Biochemist: The target is a bacterial YdhR family protein: MAQKLVQINFHYAIPKQQLQAGTDEALALIQQAPGLIWKIWIYNDQDKIAGGIYLFENEDTARAYANGPVVASLKNSPVFSDFNVRLFDIMREQSQATHAYLGGSFPH

The starting design is a 64-residue minibinder: SEESEEEKETLLFVIPFLLSILIQLIKELKKGDQSPEEKEHTIQMIRIAMKQLKRVLGRFFRNQ

Here is the predicted structure of the unmutated complex.
Amino acid sequence: MAQKLVQINFHYAIPKQQLQAGTDEALALIQQAPGLIWKIWIYNDQDKIAGGIYLFENEDTARAYANGPVVASLKNSPVFSDFNVRLFDIMREQSQATHAYLGGSFPH
Amino acid sequence: SEESEEEKETLLFVIPFLLSILIQLIKELKKGDQSPEEKEHTIQMIRIAMKQLKRVLGRFFRNQ
């Protein structure tokens, strides 16, 4: 089962302090996402773009999150727009050679 | 008023956001197409969202 990376970007029409408060409340929920290995939380307050880079155990868990209730809530919010949700395969050898942590204990 | 007005505005954003998440979770549960494991996970997420909403509402009404 190949790991999958999800990249989500969106524009936010609120001050950074409100964005931060939203991420504080979302943290506990995102920690429960099935198959999530890690998330890098990202924002650029000059361009008003926020989002995340998520590493999932496999494509099924990645797609379930991308189509899941947390992402749906973001899409339904009037202060967020210009959503870009993309799934990527990982070039594992190059990523590991440049010290990317790809997580997990080996299943046995 | 000081930081209290900014906190009030932040809470006015957070409350609808948590409500939207809760509504989406309940919709997923009502679809009836989840495995027992998926259903239990959805219920756990609902409990988390409700706990956070209760905390945020408590803070909001203290600041009124």

Where do they meet?

Structural biologist: The binder's first helix lies across target Gln18, Glu25, Leu29 and the stretch from Pro69 to Leu74. Its second helix covers target Leu29, Gln32 and Pro34, and binder Arg55 forms a salt bridge with target Glu25. All structures and outcomes here are computed rather than measured, so real binding may differ.

Biochemist: Let's call the best design so far the template, and take residues as the binder's unless marked as the target's. In the first trial, does Q24L with A49M bind more tightly?

Structural biologist: No, predicted binding is weaker. Gln24, in the first helix, rests against target Pro69 and Ala72, while Ala49, in the second, grazes target Leu29. The variant cannot be placed reliably, so its contacts offer no explanation.

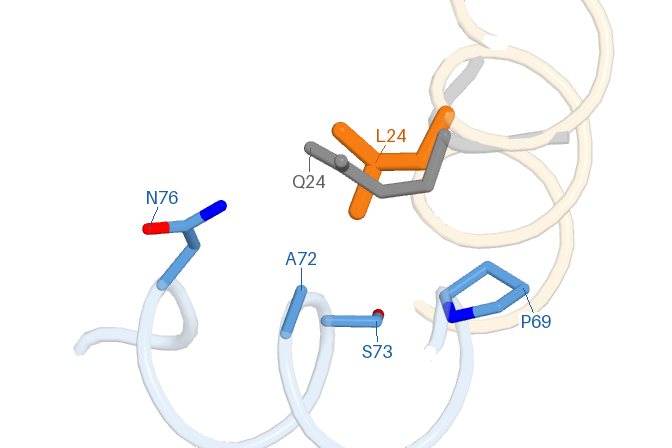
Q24L near target Pro69 and Ala72, with the old side chain gray, the new one orange and target residues blue. These views use one predicted model apiece and draw its polar contacts as dashes; the text counts only contacts that most of the models share.

Biochemist: Is S20Q with Q52M worse than the template?

Structural biologist: Yes, it is modelled as worse. Ser20's backbone hydrogen-bonds to target Ser73, and Gln52 to the backbone of target Glu25. Methionine cannot replace the latter bond, which may matter, but the new arrangement is uncertain.

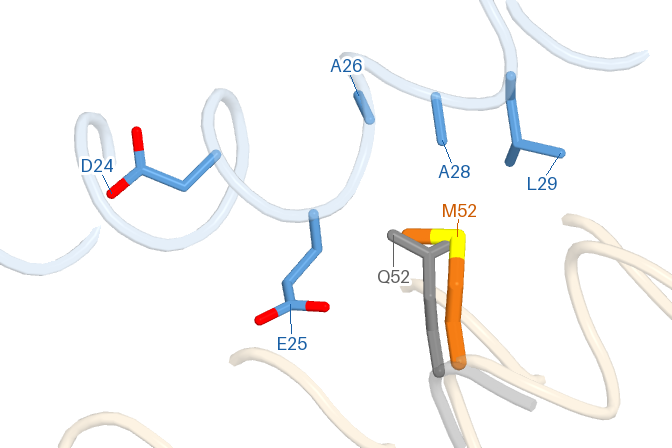
Q52M beside target Glu25, Ala28 and Leu29.

Biochemist: Any binding benefit from Q24N with V56F?

Structural biologist: None, it's a predicted liability. Asparagine shortens the side chain facing target Pro69 and Ala72, while phenylalanine adds bulk where Val56 only brushes target Glu25. No dependable complex emerges, and neither mutation can be singled out.

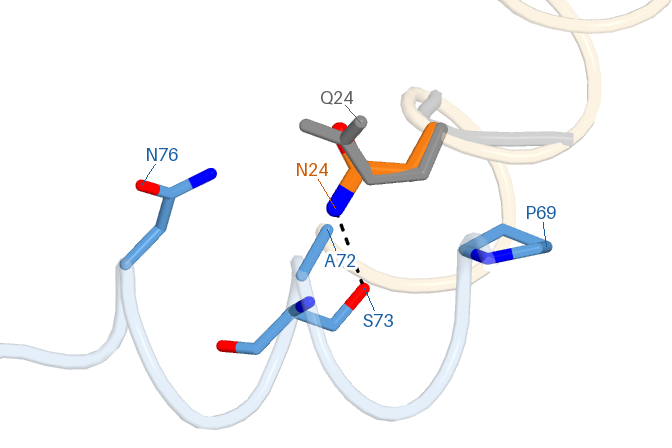
Q24N beside target Pro69 and Ala72.

Biochemist: Is E28H worth synthesizing for tighter binding?

Structural biologist: Likely yes: it is predicted to bind better and becomes the template. Glu28, late in the first helix, has no steady partner, whereas His28 lies against target Pro69, plausibly because its flat ring suits proline's nonpolar ring. Gln24 also gains target Ser73, although the backbones of Ser20 and Ile21 lose their hydrogen bonds to that serine.

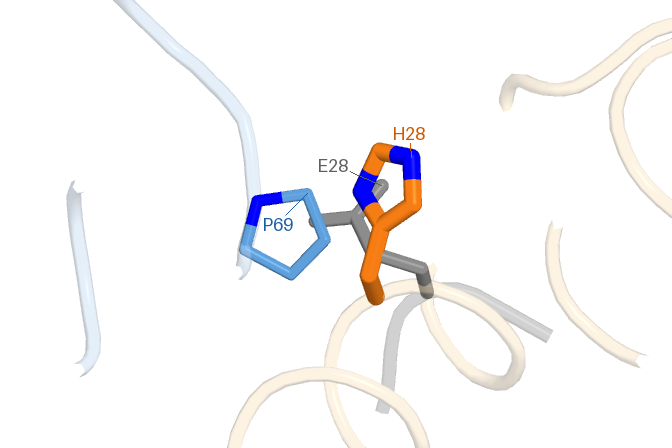
E28H beside target Pro69.

Biochemist: How would L18Y with A49I change the interaction?

Structural biologist: It is expected to weaken it greatly. Leu18 sits against target Glu25, and Ala49 just reaches target Leu29. Both replacements are larger, so crowding is possible, but there is no trustworthy structure to confirm it.

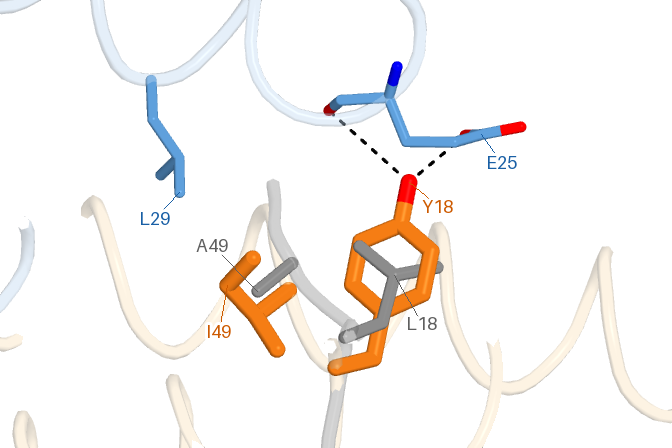
L18Y and A49I with target Glu25 and Leu29.

Biochemist: Does F13G with H28I bind more tightly than the template?

Structural biologist: No, computed binding is far weaker, with no clear placement. Glycine removes the ring covering target Ile14 and Gln18 and may loosen the helix, while isoleucine replaces the ring against target Pro69. Either could contribute.

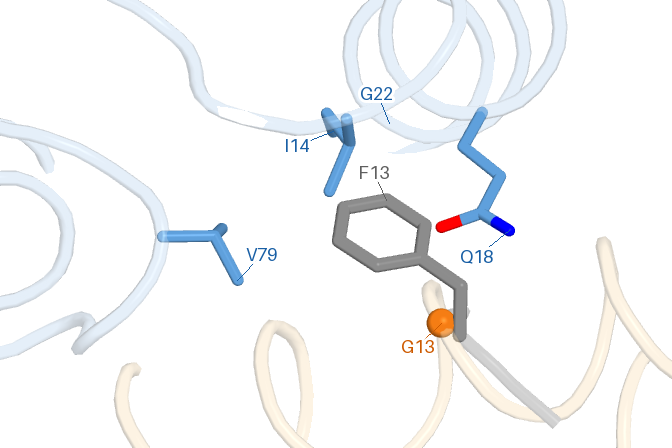
F13G near target Ile14 and Gln18.

Biochemist: Is L25R with Q44M worse at binding?

Structural biologist: Yes, worse in the prediction. Arg25 keeps leucine's contact with target Pro69, and Met44 settles on target Gln32, which Gln44 hardly reaches. Elsewhere, despite gains including a hydrogen bond from Glu9 to target Gln18, Val14, Phe17 and Leu18 lose target Ala21, Gly22 and Glu25 respectively. The first helix may sit less well.

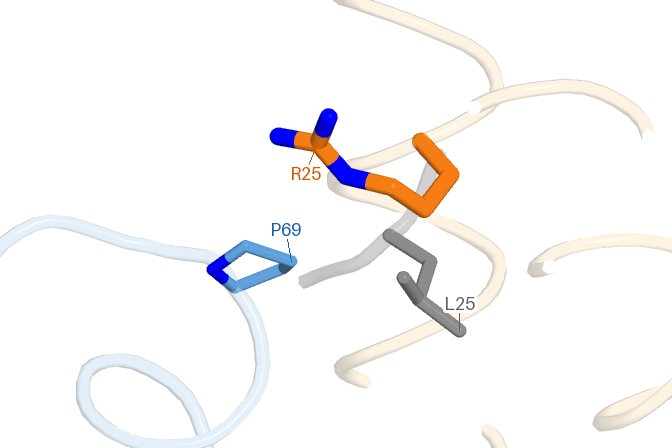
L25R beside target Pro69.

Biochemist: Any benefit from Q24N alone?

Structural biologist: None, predicted binding suffers. Gln24 lies across target Pro69, Ala72 and Ser73. Asn24 keeps the proline and hydrogen-bonds to the serine, but loses the alanine. Ser20 also regains its backbone bond, so glutamine's reach seems more valuable than extra hydrogen bonds.

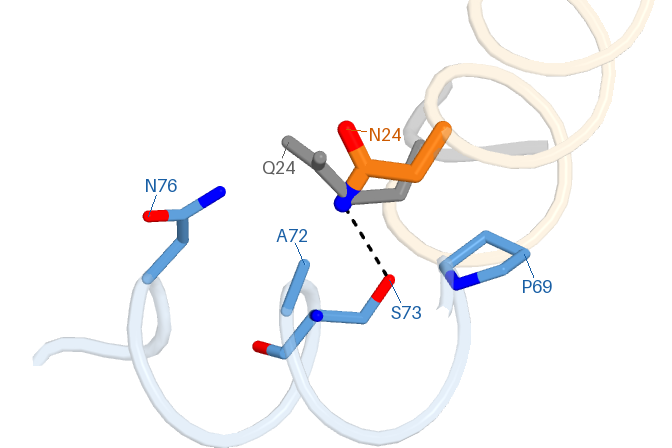
Q24N with target Pro69, Ala72 and Ser73.

Biochemist: Is V14I with I21T worth making?

Structural biologist: No, it is expected to bind worse. Ile14 retains valine's contacts with target Ala21 and Glu25. Thr21 trades isoleucine's packing against target Leu29 and Ser73 for hydrogen bonds to that serine, and Phe17 loses target Gly22. Polar bonds may not repay the lost hydrophobic contact.

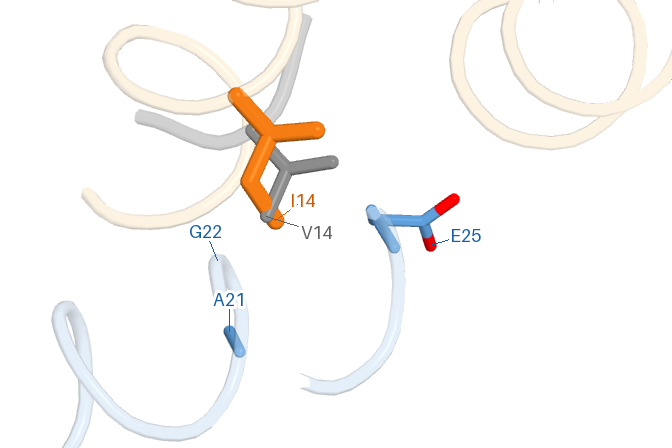
V14I beside target Ala21 and Glu25.

Biochemist: How would I21L change the interaction?

Structural biologist: It would weaken it, by prediction. Leu21 keeps target Leu29 and Ser73 and adds target Val70, but Phe17 again loses target Gly22. Leucine's different shape may disturb that ring one helical turn away.

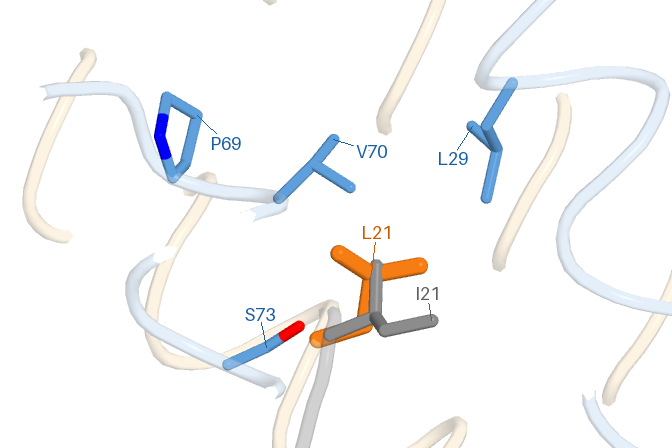
I21L among target Leu29, Val70 and Ser73.

Biochemist: Does V14A with F17H bind more tightly?

Structural biologist: No, modelled binding is much weaker, and the binder's position becomes uncertain. Val14 covers target Ala21 and Glu25, and Phe17 spans target Gly22 and Leu74. Shrinking one and making the other polar probably erodes the interface's nonpolar centre.

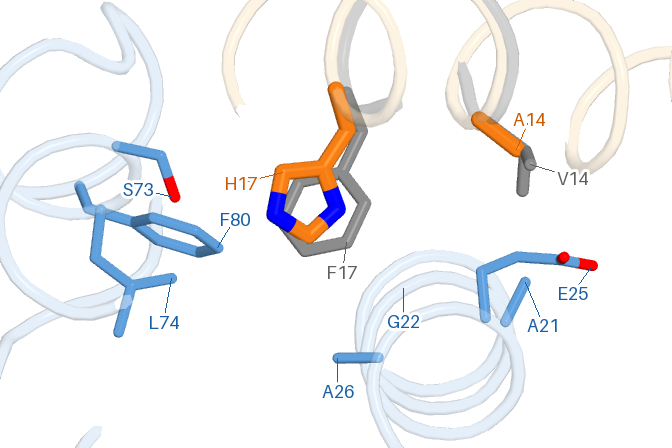
V14A and F17H with target Ala21, Gly22, Glu25 and Leu74.

Biochemist: Is V14R with F17S worse than the template?

Structural biologist: Yes, predicted to be far worse, again without a reliable structure. Arginine could in principle pair with target Glu25, but that seems no substitute for the packing of valine and phenylalanine. Their separate contributions remain unknown.

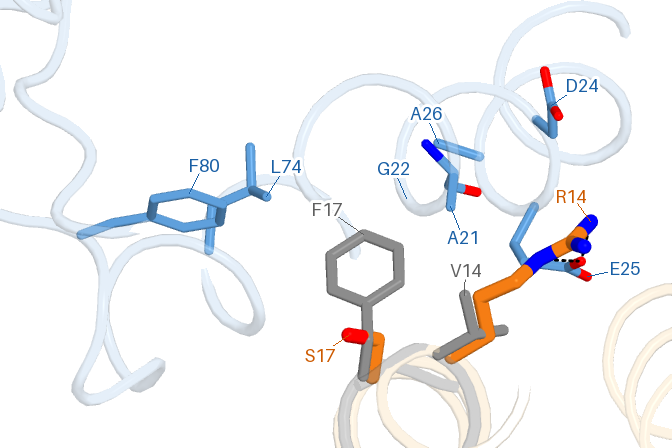
V14R and F17S with target Gly22, Glu25 and Leu74.

Biochemist: Any benefit from L18F with H41Q?

Structural biologist: None, it's a computed liability. Phe18 still meets target Glu25. In the second helix, Gln41 keeps target Pro34 but loses histidine's hydrogen bond to the backbone of target Gln32. Phe17 loses target Gly22 too, and a new salt bridge from Arg59 to target Glu25 apparently cannot compensate.

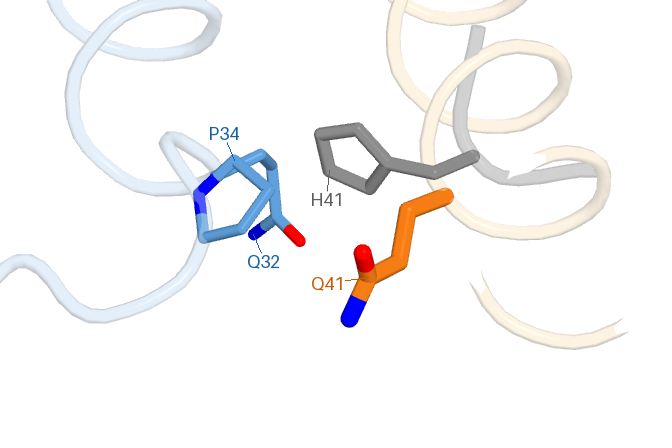
H41Q beside target Gln32 and Pro34.

Biochemist: Is S20I with H41N worth synthesizing?

Structural biologist: Likely yes: predicted binding improves, and both mutations join the template. Ser20 only skims target Ser73, whereas Ile20 nestles against target Ser73, Asn76 and Ser77. Asn41 preserves histidine's backbone bond and proline contact, and Met45 gains target Gln32. Isoleucine's broader coverage is a plausible cause, though this trial doesn't isolate it.

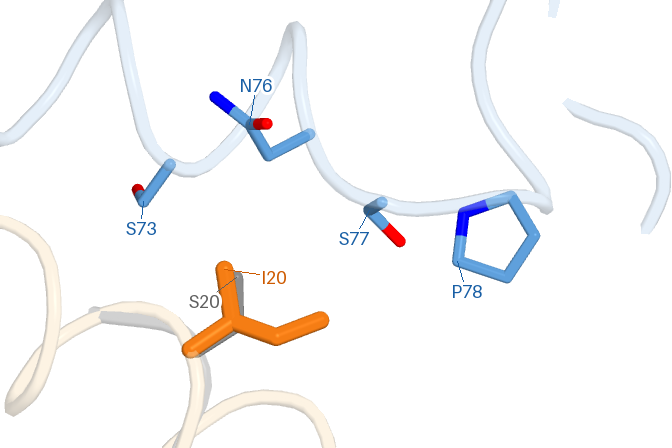
S20I with target Ser73, Asn76 and Ser77.

Biochemist: How would I21F change the interaction?

Structural biologist: Predicted binding hardly changes, so the template keeps isoleucine. Phe21 retains target Leu29 and Ser73 and adds target Val70 and Leu74. A ring appears to fit, but more contacts need not mean improvement.

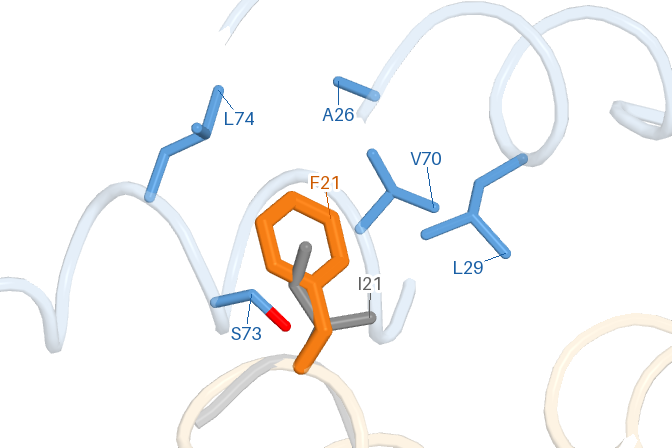
I21F among target Leu29, Val70, Ser73 and Leu74.

Biochemist: Does F13H with I20L bind more tightly?

Structural biologist: No, binding is expected to weaken. His13 keeps target Gln18 and hydrogen-bonds to its backbone, but loses target Ile14. Leu20 holds target Asn76 and Ser77 but loses target Ser73. Reduced packing at either position could be responsible.

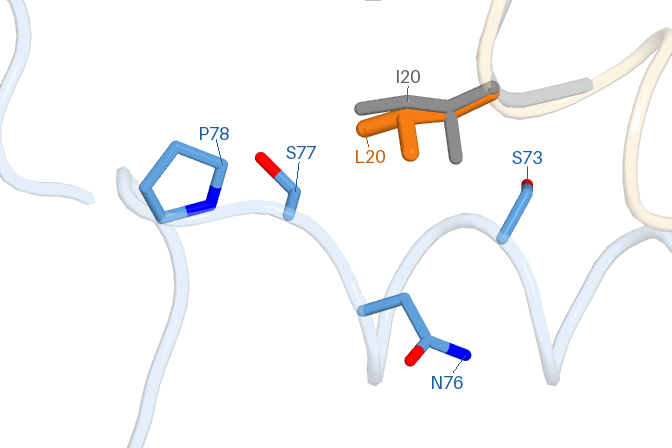
I20L with target Ser73, Asn76 and Ser77.

Biochemist: Is P16A with G32P worse at binding?

Structural biologist: No, it is predicted to be better and becomes the template. Neither position steadily touches the target before or after, and Ile21 loses target Ser73, so contacts don't explain the gain. Removing proline from the first helix may steady it, while proline in the loop may restrict flexibility.

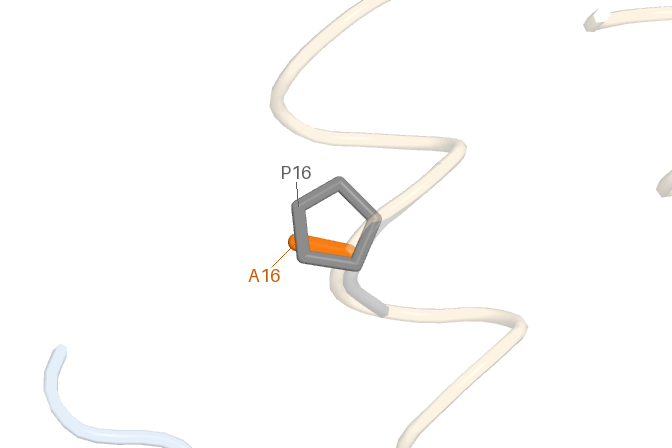
P16A, with no target residue close enough to draw.

Biochemist: Any benefit from V14L with I20L?

Structural biologist: No predicted benefit or harm, so the template stays. Leu14 meets target Ala21 and Glu25 as valine does. Leu20 keeps target Ser77 but loses target Ser73 and Asn76, while Ile21 regains target Ser73. These changes may offset each other.

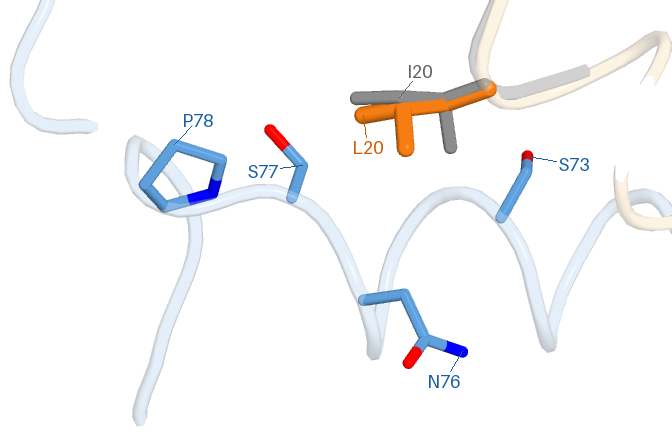
I20L near target Ser73, Asn76 and Ser77.

Biochemist: Which design is best overall?

Structural biologist: The one carrying P16A, S20I, E28H, G32P and H41N. Its modelled interface is confident, and it is predicted to bind far better than the start. Its sequence is: SEESEEEKETLLFVIAFLLIILIQLIKHLKKPDQSPEEKENTIQMIRIAMKQLKRVLGRFFRNQ

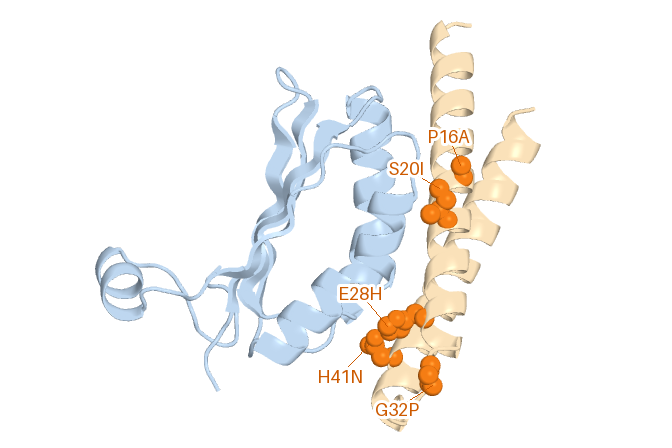
The final complex, with the target pale blue, the binder pale orange and side chains that differ from the start as orange spheres.

Biochemist: What does this target want from a binder?

Structural biologist: The predictions favor a hydrophobic face on the first helix: Phe13 against target Ile14 and Gln18, an aliphatic residue at 14, Phe17 between target Gly22 and Leu74, Ile20 along target Ser73 to Ser77, and isoleucine or phenylalanine at 21 against target Leu29. Gln24, Leu25 and His28 gather around target Pro69.

On the second helix, they favor asparagine or histidine at 41 and glutamine at 52 bonding to the target's backbone, with Met45 and Ile48 covering target Leu29 and Arg55 pairing with target Glu25, though those last three binder positions are never varied. Away from the interface, Ala16 and Pro32 are favored together.

They disfavor shortening Gln24, leucine at 21, and changes that pull Phe17 off target Gly22. On the less certain evidence of paired mutations, they also disfavor aromatics at 18, bulk at 49, and small or polar replacements at 13, 17 and 21, even where these add hydrogen bonds.